Q: What stands out at this site on the divalent-cation tolerance protein CutA, from an unclassified Streptomyces?

A: A loop glutamate, next to a tyrosine and a proline. Structures and outcomes here are computed rather than measured, with each effect judged by comparing predicted interfaces.

Q: The target is MADVRLCAVTITAPEEAWLADFVRSLVADRLCAGAHITSPIRSIYRWQSEIYDRPEAHVTLHTRAEHVPAIIARANDQHPYEVPCVVATEITDAAPDYAAWIVEQTERP

The starting nanobody is QVQLVESGGALVQPGGSLRLSCAASGFTISKAISRWYRQAPGKEREWVAGMKYLDGRISYEDSVKGRFTISRDDARNTVYLQMNSLKPEDTAVYYCNVNDVDAYWGQGTQVTVSS

The predicted pose of the binder on its target:
């Protein structure tokens, strides 16, 4: 427990409903402890020579670093986009009880 | 107008095979992610198989690996799902999904595996 590295993972998607279902499945499988969805967001990006400016949904989830590869793999399989936004950043500090809760909720059998 | 029409669903015995088709119109299937989903009565819709278009990566849900094959015929603008060694738990409505920037769904085709 003392050396468990924690990550925040950012995912965006075109529809909040899909994103909610996706992260709900991650919580159910103990691949993340919790997820915070923000919607709508304004997403501006270039894709195949076109610039898009459209509403999307955003989530930040908290998990242990060892689960990040599985989250990325599941997103690559199921995400609506060809090149999905799935980005992890290391959590350097957290409130101690919250960090312990993340570790506990992501313990897999 | 974009339309996806699934076909090929049928009643088959366990161990049998089916090929599902998803014909697209108003849309070029080779420029989109192609996926198959299924939904059994009273259950959530689940992902079954997918094919990315940039690198051609194909992936399958674990319970169908080795039995199901997704493929695409660009000349016919059609996505296929070849289903072999069918089991009763494969019984579901199967949906074609294609994603570019927008998501498109077909109406579904019923597959029933029963003795």
């Amino acid at each position: 427990m003392a050396d468990v590295r924690l990550c925040a993972v950012t995912i965006t998607a075109p529809e909040e409903a899909w994103l909610a279902d996706f992260v709900r499945s991650l919580v159910a499988d103990r691949l993340c402890a919790g997820a915070h969805i923000t919607s709508p967001i304004r997403s501006i990006y270039r894709w195949q020579s076109e610039i898009y400016d459209r509403p999307e949904a955003h989530v930040t989830l908290h998990t242990r670093a060892e689960h990040v590869p599985a989250i990325i793999a599941r997103a690559n399989d199921q995400h609506p986009y060809e090149v999905p936004c799935v980005v992890a950043t290391e959590i350097t500090d957290a409130a101690p009880d919250y960090a312990a809760w993340i570790v506990e909720q992501t313990e897999r059998p | 107008q974009v339309q996806l029409v699934e076909s090929g669903g049928a009643l088959v015995q366990p161990g049998g095979s089916l090929r599902l088709s998803c014909a697209a119109s108003g849309f070029t299937i080779s420029k989109a992610i192609s996926r198959w989903y299924r939904q059994a009565p009273g259950k959530e819709r689940e992902w079954v198989a997918g094919m990315k278009y940039l690198d051609g990566r194909i992936s399958y849900e674990d319970s169908v690996k080795g039995r199901f094959t997704i493929s695409r015929d660009d000349a016919r603008n059609t996505v296929y799902l070849q289903m072999n060694s069918l089991k009763p738990e494969d019984t579901a409505v199967y949906y074609c999904n294609v994603n570019d920037v927008d998501a498109y769904w077909g109406q579904g085709t019923q597959v029933t595996v029963s003795s």

How are residues named?

A: Numbering is sequential along each chain, not by antibody convention. Edited residues are the nanobody's, and their contact partners are the target's. Each mutant is compared with the template, the best design so far.

Q: In CDR1, Arg35 hydrogen-bonds to the Asp77 and His79 backbone and rests on Gln78. In CDR2, Ser59 bonds to Asp77. What about Arg35→Leu with Ser59→Tyr?

A: The pair is predicted to be harmful, and no reliable pose emerges. Leucine cannot make those bonds, and tyrosine may be too large beside Asp77.

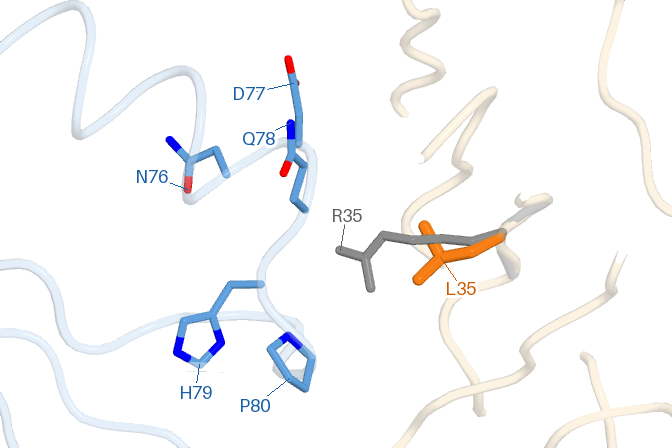
Arg35→Leu laid onto the template's pose near target Asp77, Gln78 and His79, with the old side chain gray, the new orange and target residues blue. Here and below, any dashes link polar atoms that lie close in one sampled model; the text follows the consensus of the predictions, so the two can differ.

Q: Ile33 in CDR1 lies against Tyr81 and Glu82. Lys52 in CDR2 bonds to the Asn76 and Glu82 backbone. And Ile33→Leu with Lys52→Arg?

A: The prediction is harmful, with the pose uncertain. Both edits preserve chemical character, so shape may matter here.

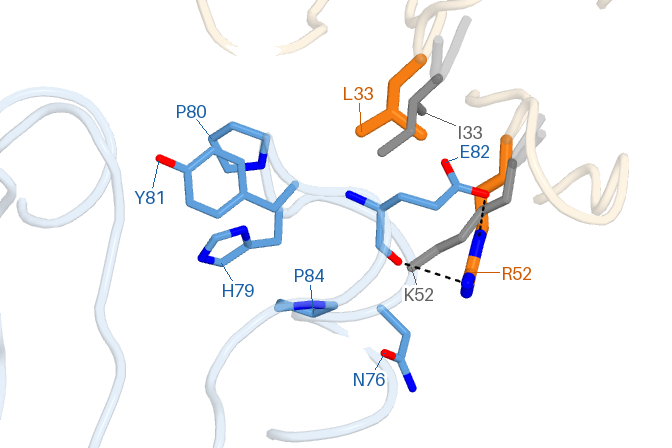
Ile33→Leu and Lys52→Arg near target Asn76, Tyr81 and Glu82.

Q: Tyr53 in CDR2 bonds to Gln48 and holds Glu82 through packing and a backbone bond. Asp100 in CDR3 grazes target Trp47, Pro80 and Tyr81. What do Tyr53→Phe and Asp100→Met do?

A: They are predicted to be harmless, without a gain, so the template stays. Phe53 keeps both Glu82 contacts but loses Gln48, suggesting the hydroxyl is dispensable. Met100 finds no lasting partner.

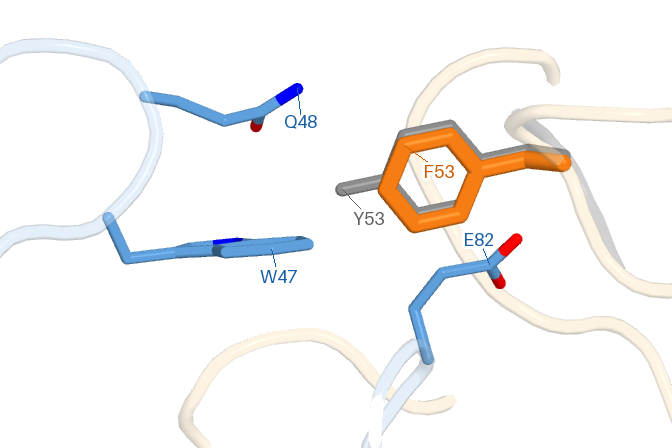
Tyr53→Phe near target Trp47, Gln48 and Glu82.

Q: What about Asp100→Asn, at that same marginal contact, with Ala103→Ser, where CDR3 has no regular partner?

A: This mutant is predicted to be helpful and becomes the template. Neither new residue touches the target steadily, so the contacts don't explain the gain.

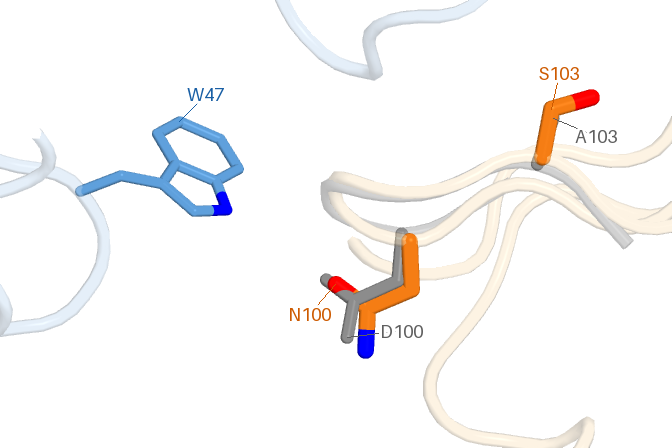
Asp100→Asn and Ala103→Ser with target Trp47.

Q: Tyr53 leans on Glu82. Val101 in CDR3 packs against target Tyr52 and Arg54, bonding to the latter through its backbone. Tyr53→Arg with Val101→Pro?

A: Harmful, by prediction, and the placement is unreliable. Position 53 loses its ring and proline lacks a backbone NH; either could matter.

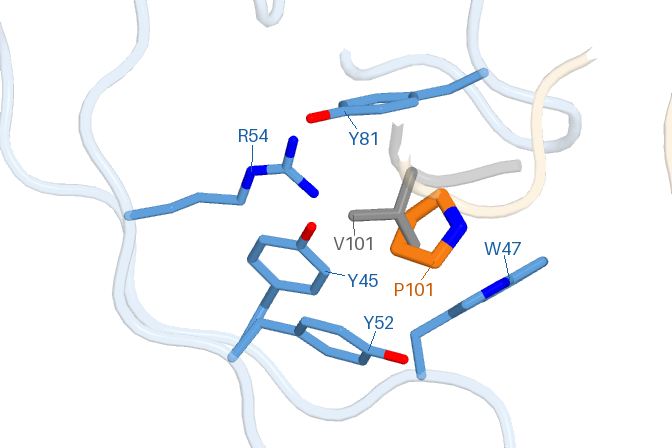
Val101→Pro near target Tyr52 and Arg54.

Q: Lys52 and Tyr53 both contact Glu82, and Lys52 also reaches Asn76. How do Lys52→Pro and Tyr53→Gln fare?

A: They are predicted to be very harmful. No dependable pose remains, plausibly because the amine and ring both disappear while proline constrains CDR2.

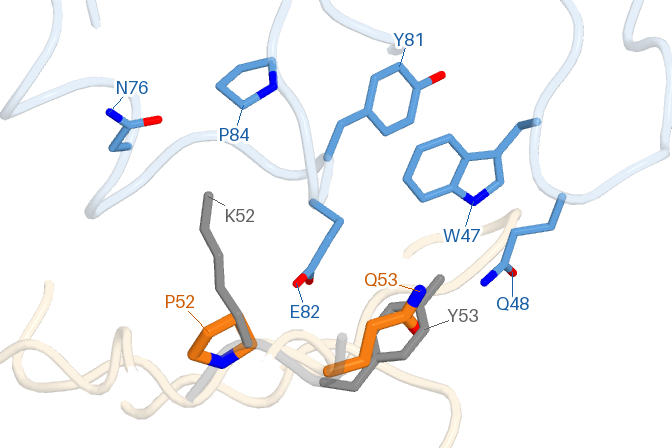
Lys52→Pro and Tyr53→Gln laid onto the template's pose near target Asn76 and Glu82.

Q: Asp55 in CDR2 sits near the like-charged Glu82. What if Asp55→Tyr joins Lys52→His, where lysine bonds to Asn76 and Glu82?

A: The combination is predicted to be harmful. Yet His52 keeps those bonds, while Tyr55 makes a backbone bond to Glu82 and touches Val83. The contacts leave this unexplained, though losing lysine's charge may contribute.

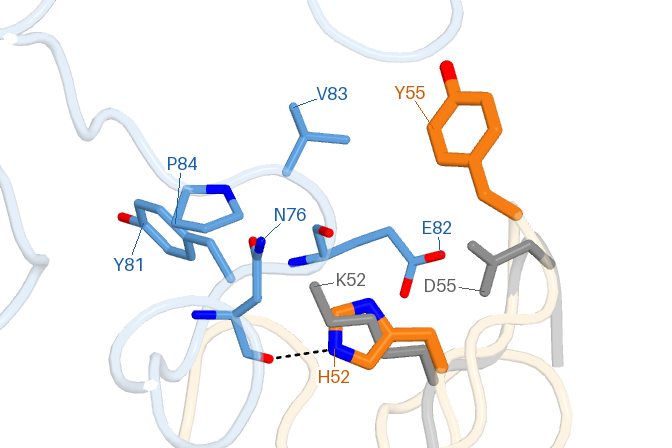
Lys52→His and Asp55→Tyr near target Asn76, Glu82 and Val83.

Q: Arg35 and Lys52 both bond to target backbone between Asn76 and Glu82. What about Arg35→Ile with Lys52→Arg?

A: Again the predicted effect is harmful, with no trustworthy pose. Arg52 now appears in two setbacks, hinting at a poor fit, though never in isolation.

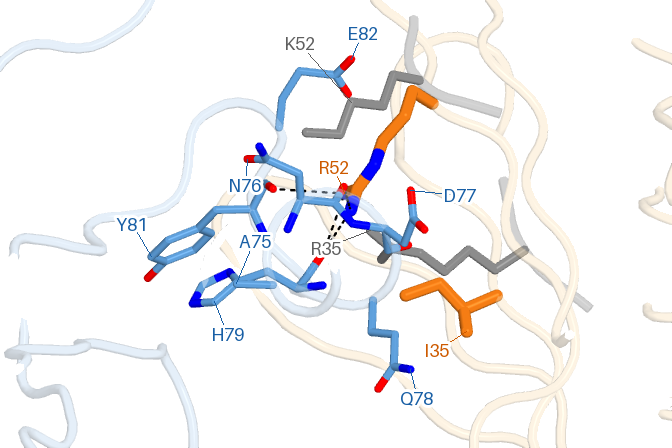
Arg35→Ile and Lys52→Arg near target Asn76, Asp77, His79 and Glu82.

Q: Ser59 bonds to Asp77, and Asn99 in CDR3 rests on Pro80. Ser59→Pro with Asn99→Phe?

A: That is predicted to be severely harmful, leaving the pose unresolved. Proline removes the hydroxyl, and phenylalanine may crowd Pro80.

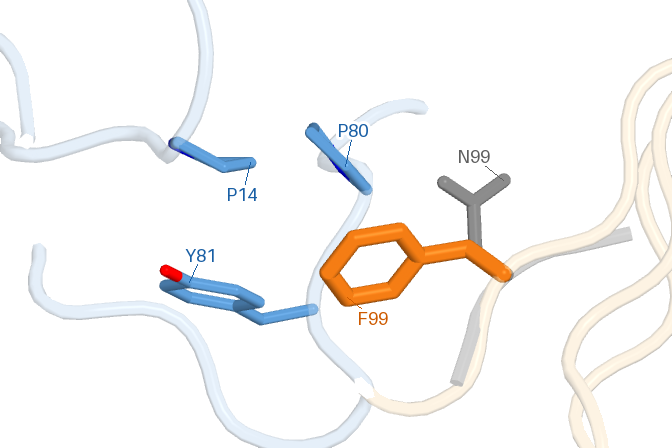
Asn99→Phe near target Pro80 and Tyr81.

Q: Leu54 in CDR2 packs against target Trp47 and Glu82, with a backbone bond to Glu82. What if Leu54→Ser accompanies Ser59→Arg, at the Asp77 contact?

A: The prediction is strongly harmful, without a credible pose. Serine probably covers the tryptophan poorly, and arginine may be too long despite complementing the aspartate's charge.

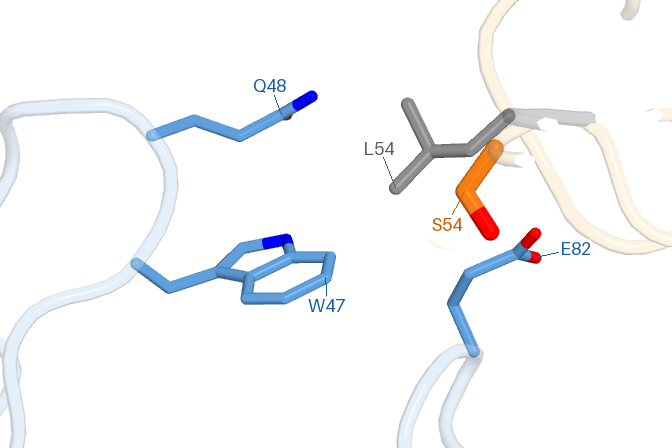
Leu54→Ser laid onto the template's pose near target Trp47 and Glu82.

Q: Tyr53 and Leu54 both press on Glu82, with Leu54 also on target Trp47. And Tyr53→His with Leu54→Phe?

A: These are predicted to be harmful, and the pose is doubtful. A smaller polar ring beside a bulkier hydrophobe may spoil the fit around Glu82.

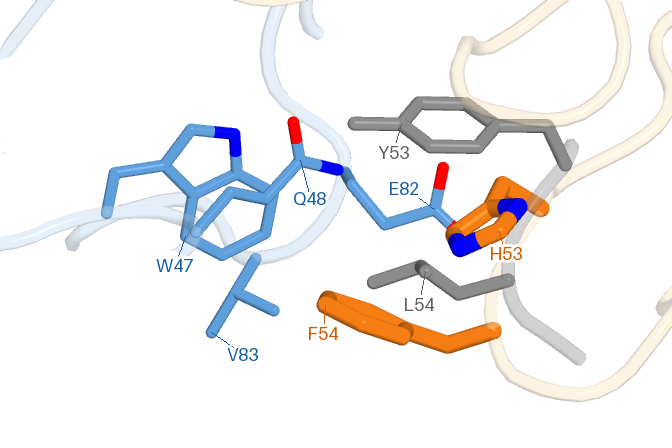
Tyr53→His and Leu54→Phe near target Trp47 and Glu82.

Q: Back to Ser59 on Asp77 and Asn99 on Pro80: what do Ser59→Thr and Asn99→Gly do?

A: The mutant comes out as harmful, with no firm predicted pose. Threonine keeps a hydroxyl, but its methyl may intrude, and glycine has no side chain for Pro80.

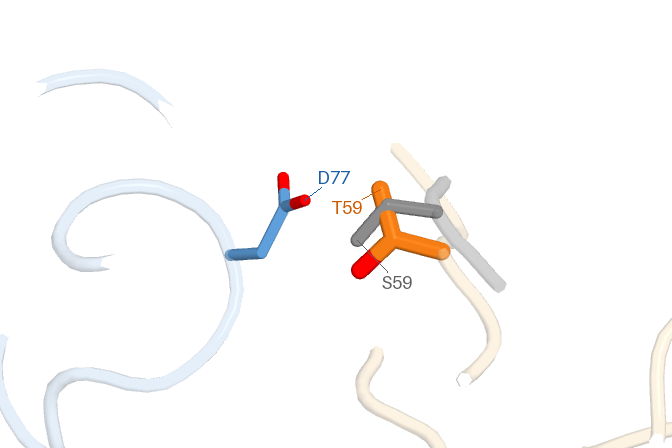
Ser59→Thr near target Asp77.

Q: Ile33 touches Tyr81 and Glu82, and Asp55 still neighbours that glutamate. Ile33→Val with Asp55→Thr?

A: Together they are predicted to be helpful and enter the template. Val33 adds Pro80 to its contacts, and Thr55 bonds to Glu82 through side chain and backbone, plausibly relieving repulsion. Nanobody Arg35 trades its earlier contacts for packing on Pro80, and framework Tyr37 gains packing and a hydrogen bond with target Trp18.

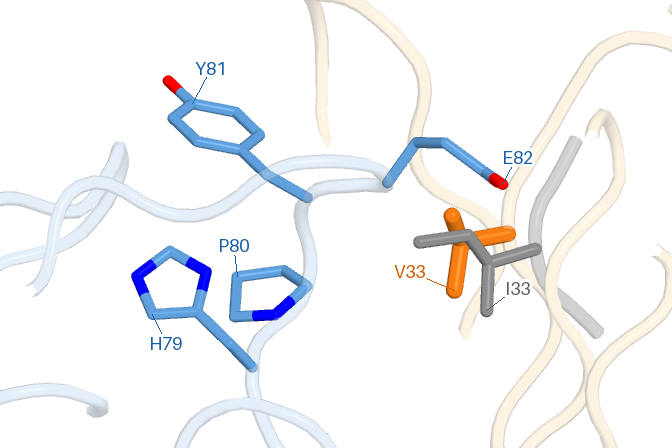
Ile33→Val near target Pro80, Tyr81 and Glu82.

Q: Tyr53 now bonds to target Trp47 and Gln48 as well as Glu82, while Ser59 bonds to and rests on Asp77. Tyr53→Met with Ser59→Asn?

A: The predicted result is very harmful, with no settled pose. Methionine lacks the flat ring, and asparagine may overfill serine's place.

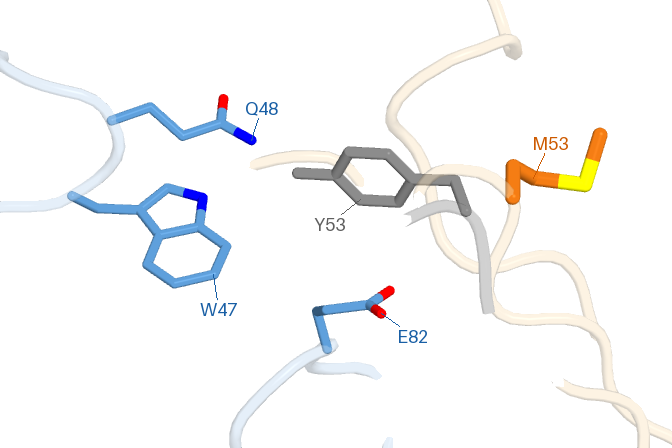
Tyr53→Met near target Trp47, Gln48 and Glu82.

Q: Arg35 now bonds to the Gln78 backbone and lies against His79 and Pro80. Asn99 also touches Pro80. What about Arg35→Gly with Asn99→Thr?

A: The pair is predicted to be greatly helpful, and both edits carry forward. Gly35 has no steady contact, while Thr99 packs on Pro80 and Tyr81. Nanobody Lys52 gains a bond to the Tyr81 backbone, and Thr55 loses its side-chain bond to Glu82. Removing bulk may let the target's loop settle closer, which leucine or isoleucine might not allow, but neither edit is tested alone.

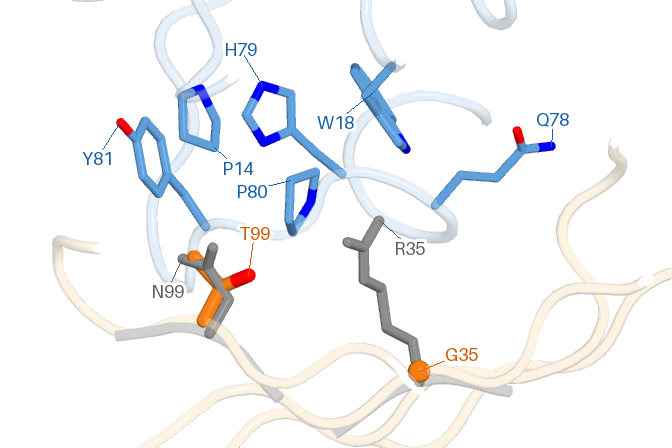
Arg35→Gly and Asn99→Thr near target Gln78, His79, Pro80 and Tyr81.

Q: Leu54 still contacts target Trp47 and Glu82, and Ser103 now touches Pro14 and Glu15. Leu54→Ile with Ser103→Lys?

A: They are predicted to be markedly harmful. Ile54 retains leucine's contacts, and Lys103 exchanges Pro14 for Pro80 and forms a salt bridge with Glu15. Nothing in these contacts accounts for so large a setback.

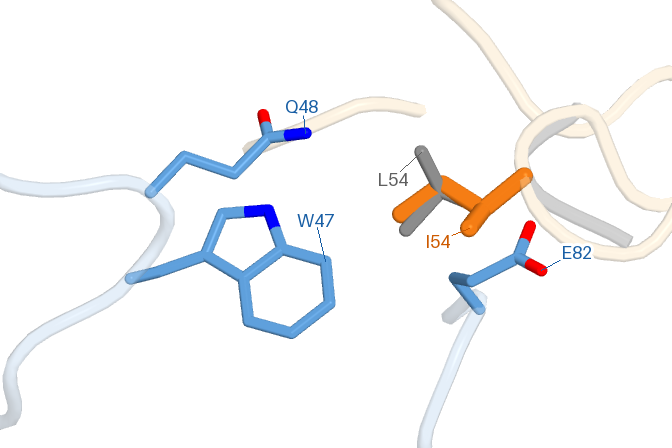
Leu54→Ile near target Trp47 and Glu82.

Q: Here Tyr53 contacts Gln48 and Glu82, and Val101 packs against target Tyr52 and Arg54. How do Tyr53→Arg and Val101→Pro fare on this template?

A: Once more they are predicted to be harmful. Pro101 preserves the packing, but Arg53 keeps only the backbone bond to Glu82, suggesting the ring is missed. One of nanobody Lys52's bonds moves from the Glu82 backbone to His79.

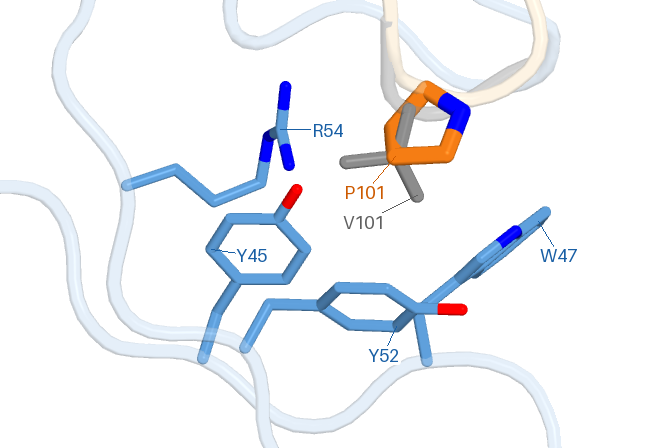
Val101→Pro near target Tyr45, Tyr52 and Arg54.

Q: Leu54 spans target Trp47 and Glu82, while Asn100 only brushes Tyr81. Leu54→Tyr with Asn100→Val?

A: Harmful is the prediction. Val100 stays marginal, and Tyr54 holds Glu82 but loses the tryptophan, a likely cost. Nearby, nanobody Lys52 again switches to His79, Thr55 regains its Glu82 bond, and Ser59 shifts to the Asp77 backbone.

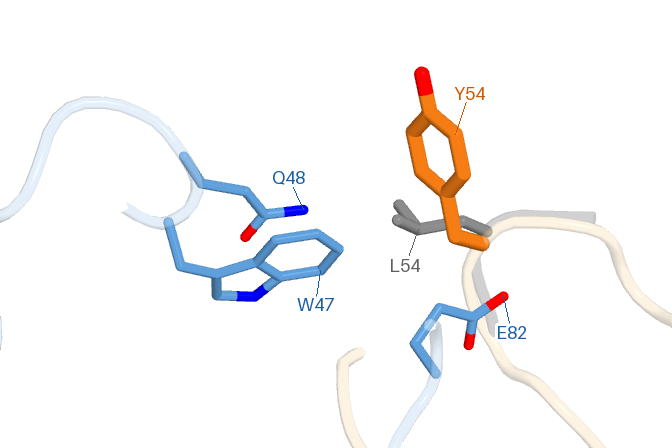
Leu54→Tyr near target Trp47 and Glu82.

Q: Tyr53 contacts Gln48 and Glu82, and Thr99 covers Pro80 and Tyr81. Tyr53→Trp with Thr99→Asn?

A: This mutant is predicted to be harmful. Trp53 keeps only the backbone bond to Glu82, and Asn99 loses Tyr81. Nanobody Leu54 leaves target Trp47, perhaps displaced by the larger ring, although Ser103 gains a bond to Glu15.

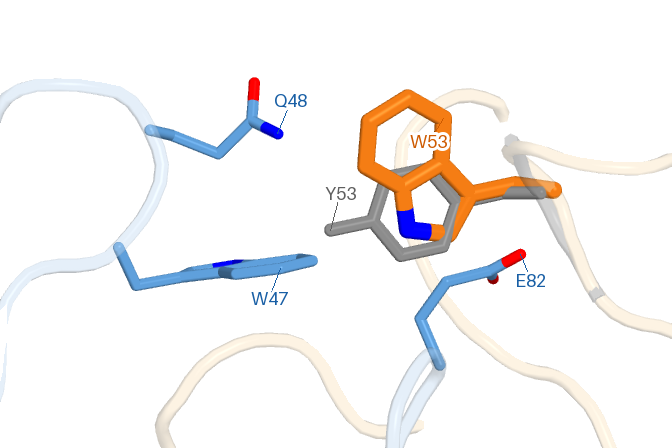
Tyr53→Trp near target Trp47, Gln48 and Glu82.

Q: Which design is best overall?

A: The one carrying Ile33→Val, Arg35→Gly, Asp55→Thr, Asn99→Thr, Asp100→Asn and Ala103→Ser. It is predicted to be far better than the start, with a confidently modelled interface.

Its sequence is QVQLVESGGALVQPGGSLRLSCAASGFTISKAVSGWYRQAPGKEREWVAGMKYLTGRISYEDSVKGRFTISRDDARNTVYLQMNSLKPEDTAVYYCNVTNVDSYWGQGTQVTVSS

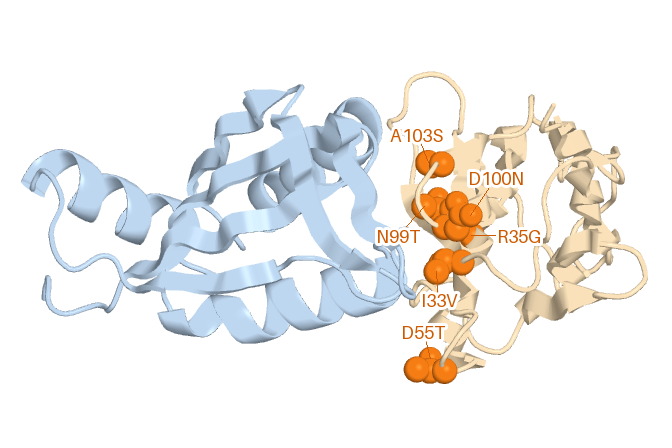
The whole final complex, with the target pale blue, the nanobody pale orange and side chains differing from the start as orange spheres.

Q: What does this target want from a binder?

A: The predictions favor a close fit around target Pro80, Tyr81 and Glu82. On the nanobody, that means lysine at 52 bonding to target backbone, tyrosine or phenylalanine at 53, leucine at 54 against target Trp47, and neutral threonine at 55. Small residues suit the Pro80 side: Val33, Gly35 and Thr99.

Nanobody Arg57 and Ser59 engage target Asp77, while nanobody Val101 and Asp102 meet target Arg54 through packing and a salt bridge. The framework contributes too, with Tyr37 on target Trp18, and Glu44 and Arg45 pairing with target Arg24 and Asp21.

The predictions discourage replacing nanobody Lys52, Leu54 or Ser59, even conservatively, or placing branched hydrophobes at 35. Since every edit comes in a pair, these preferences for single positions remain inferences.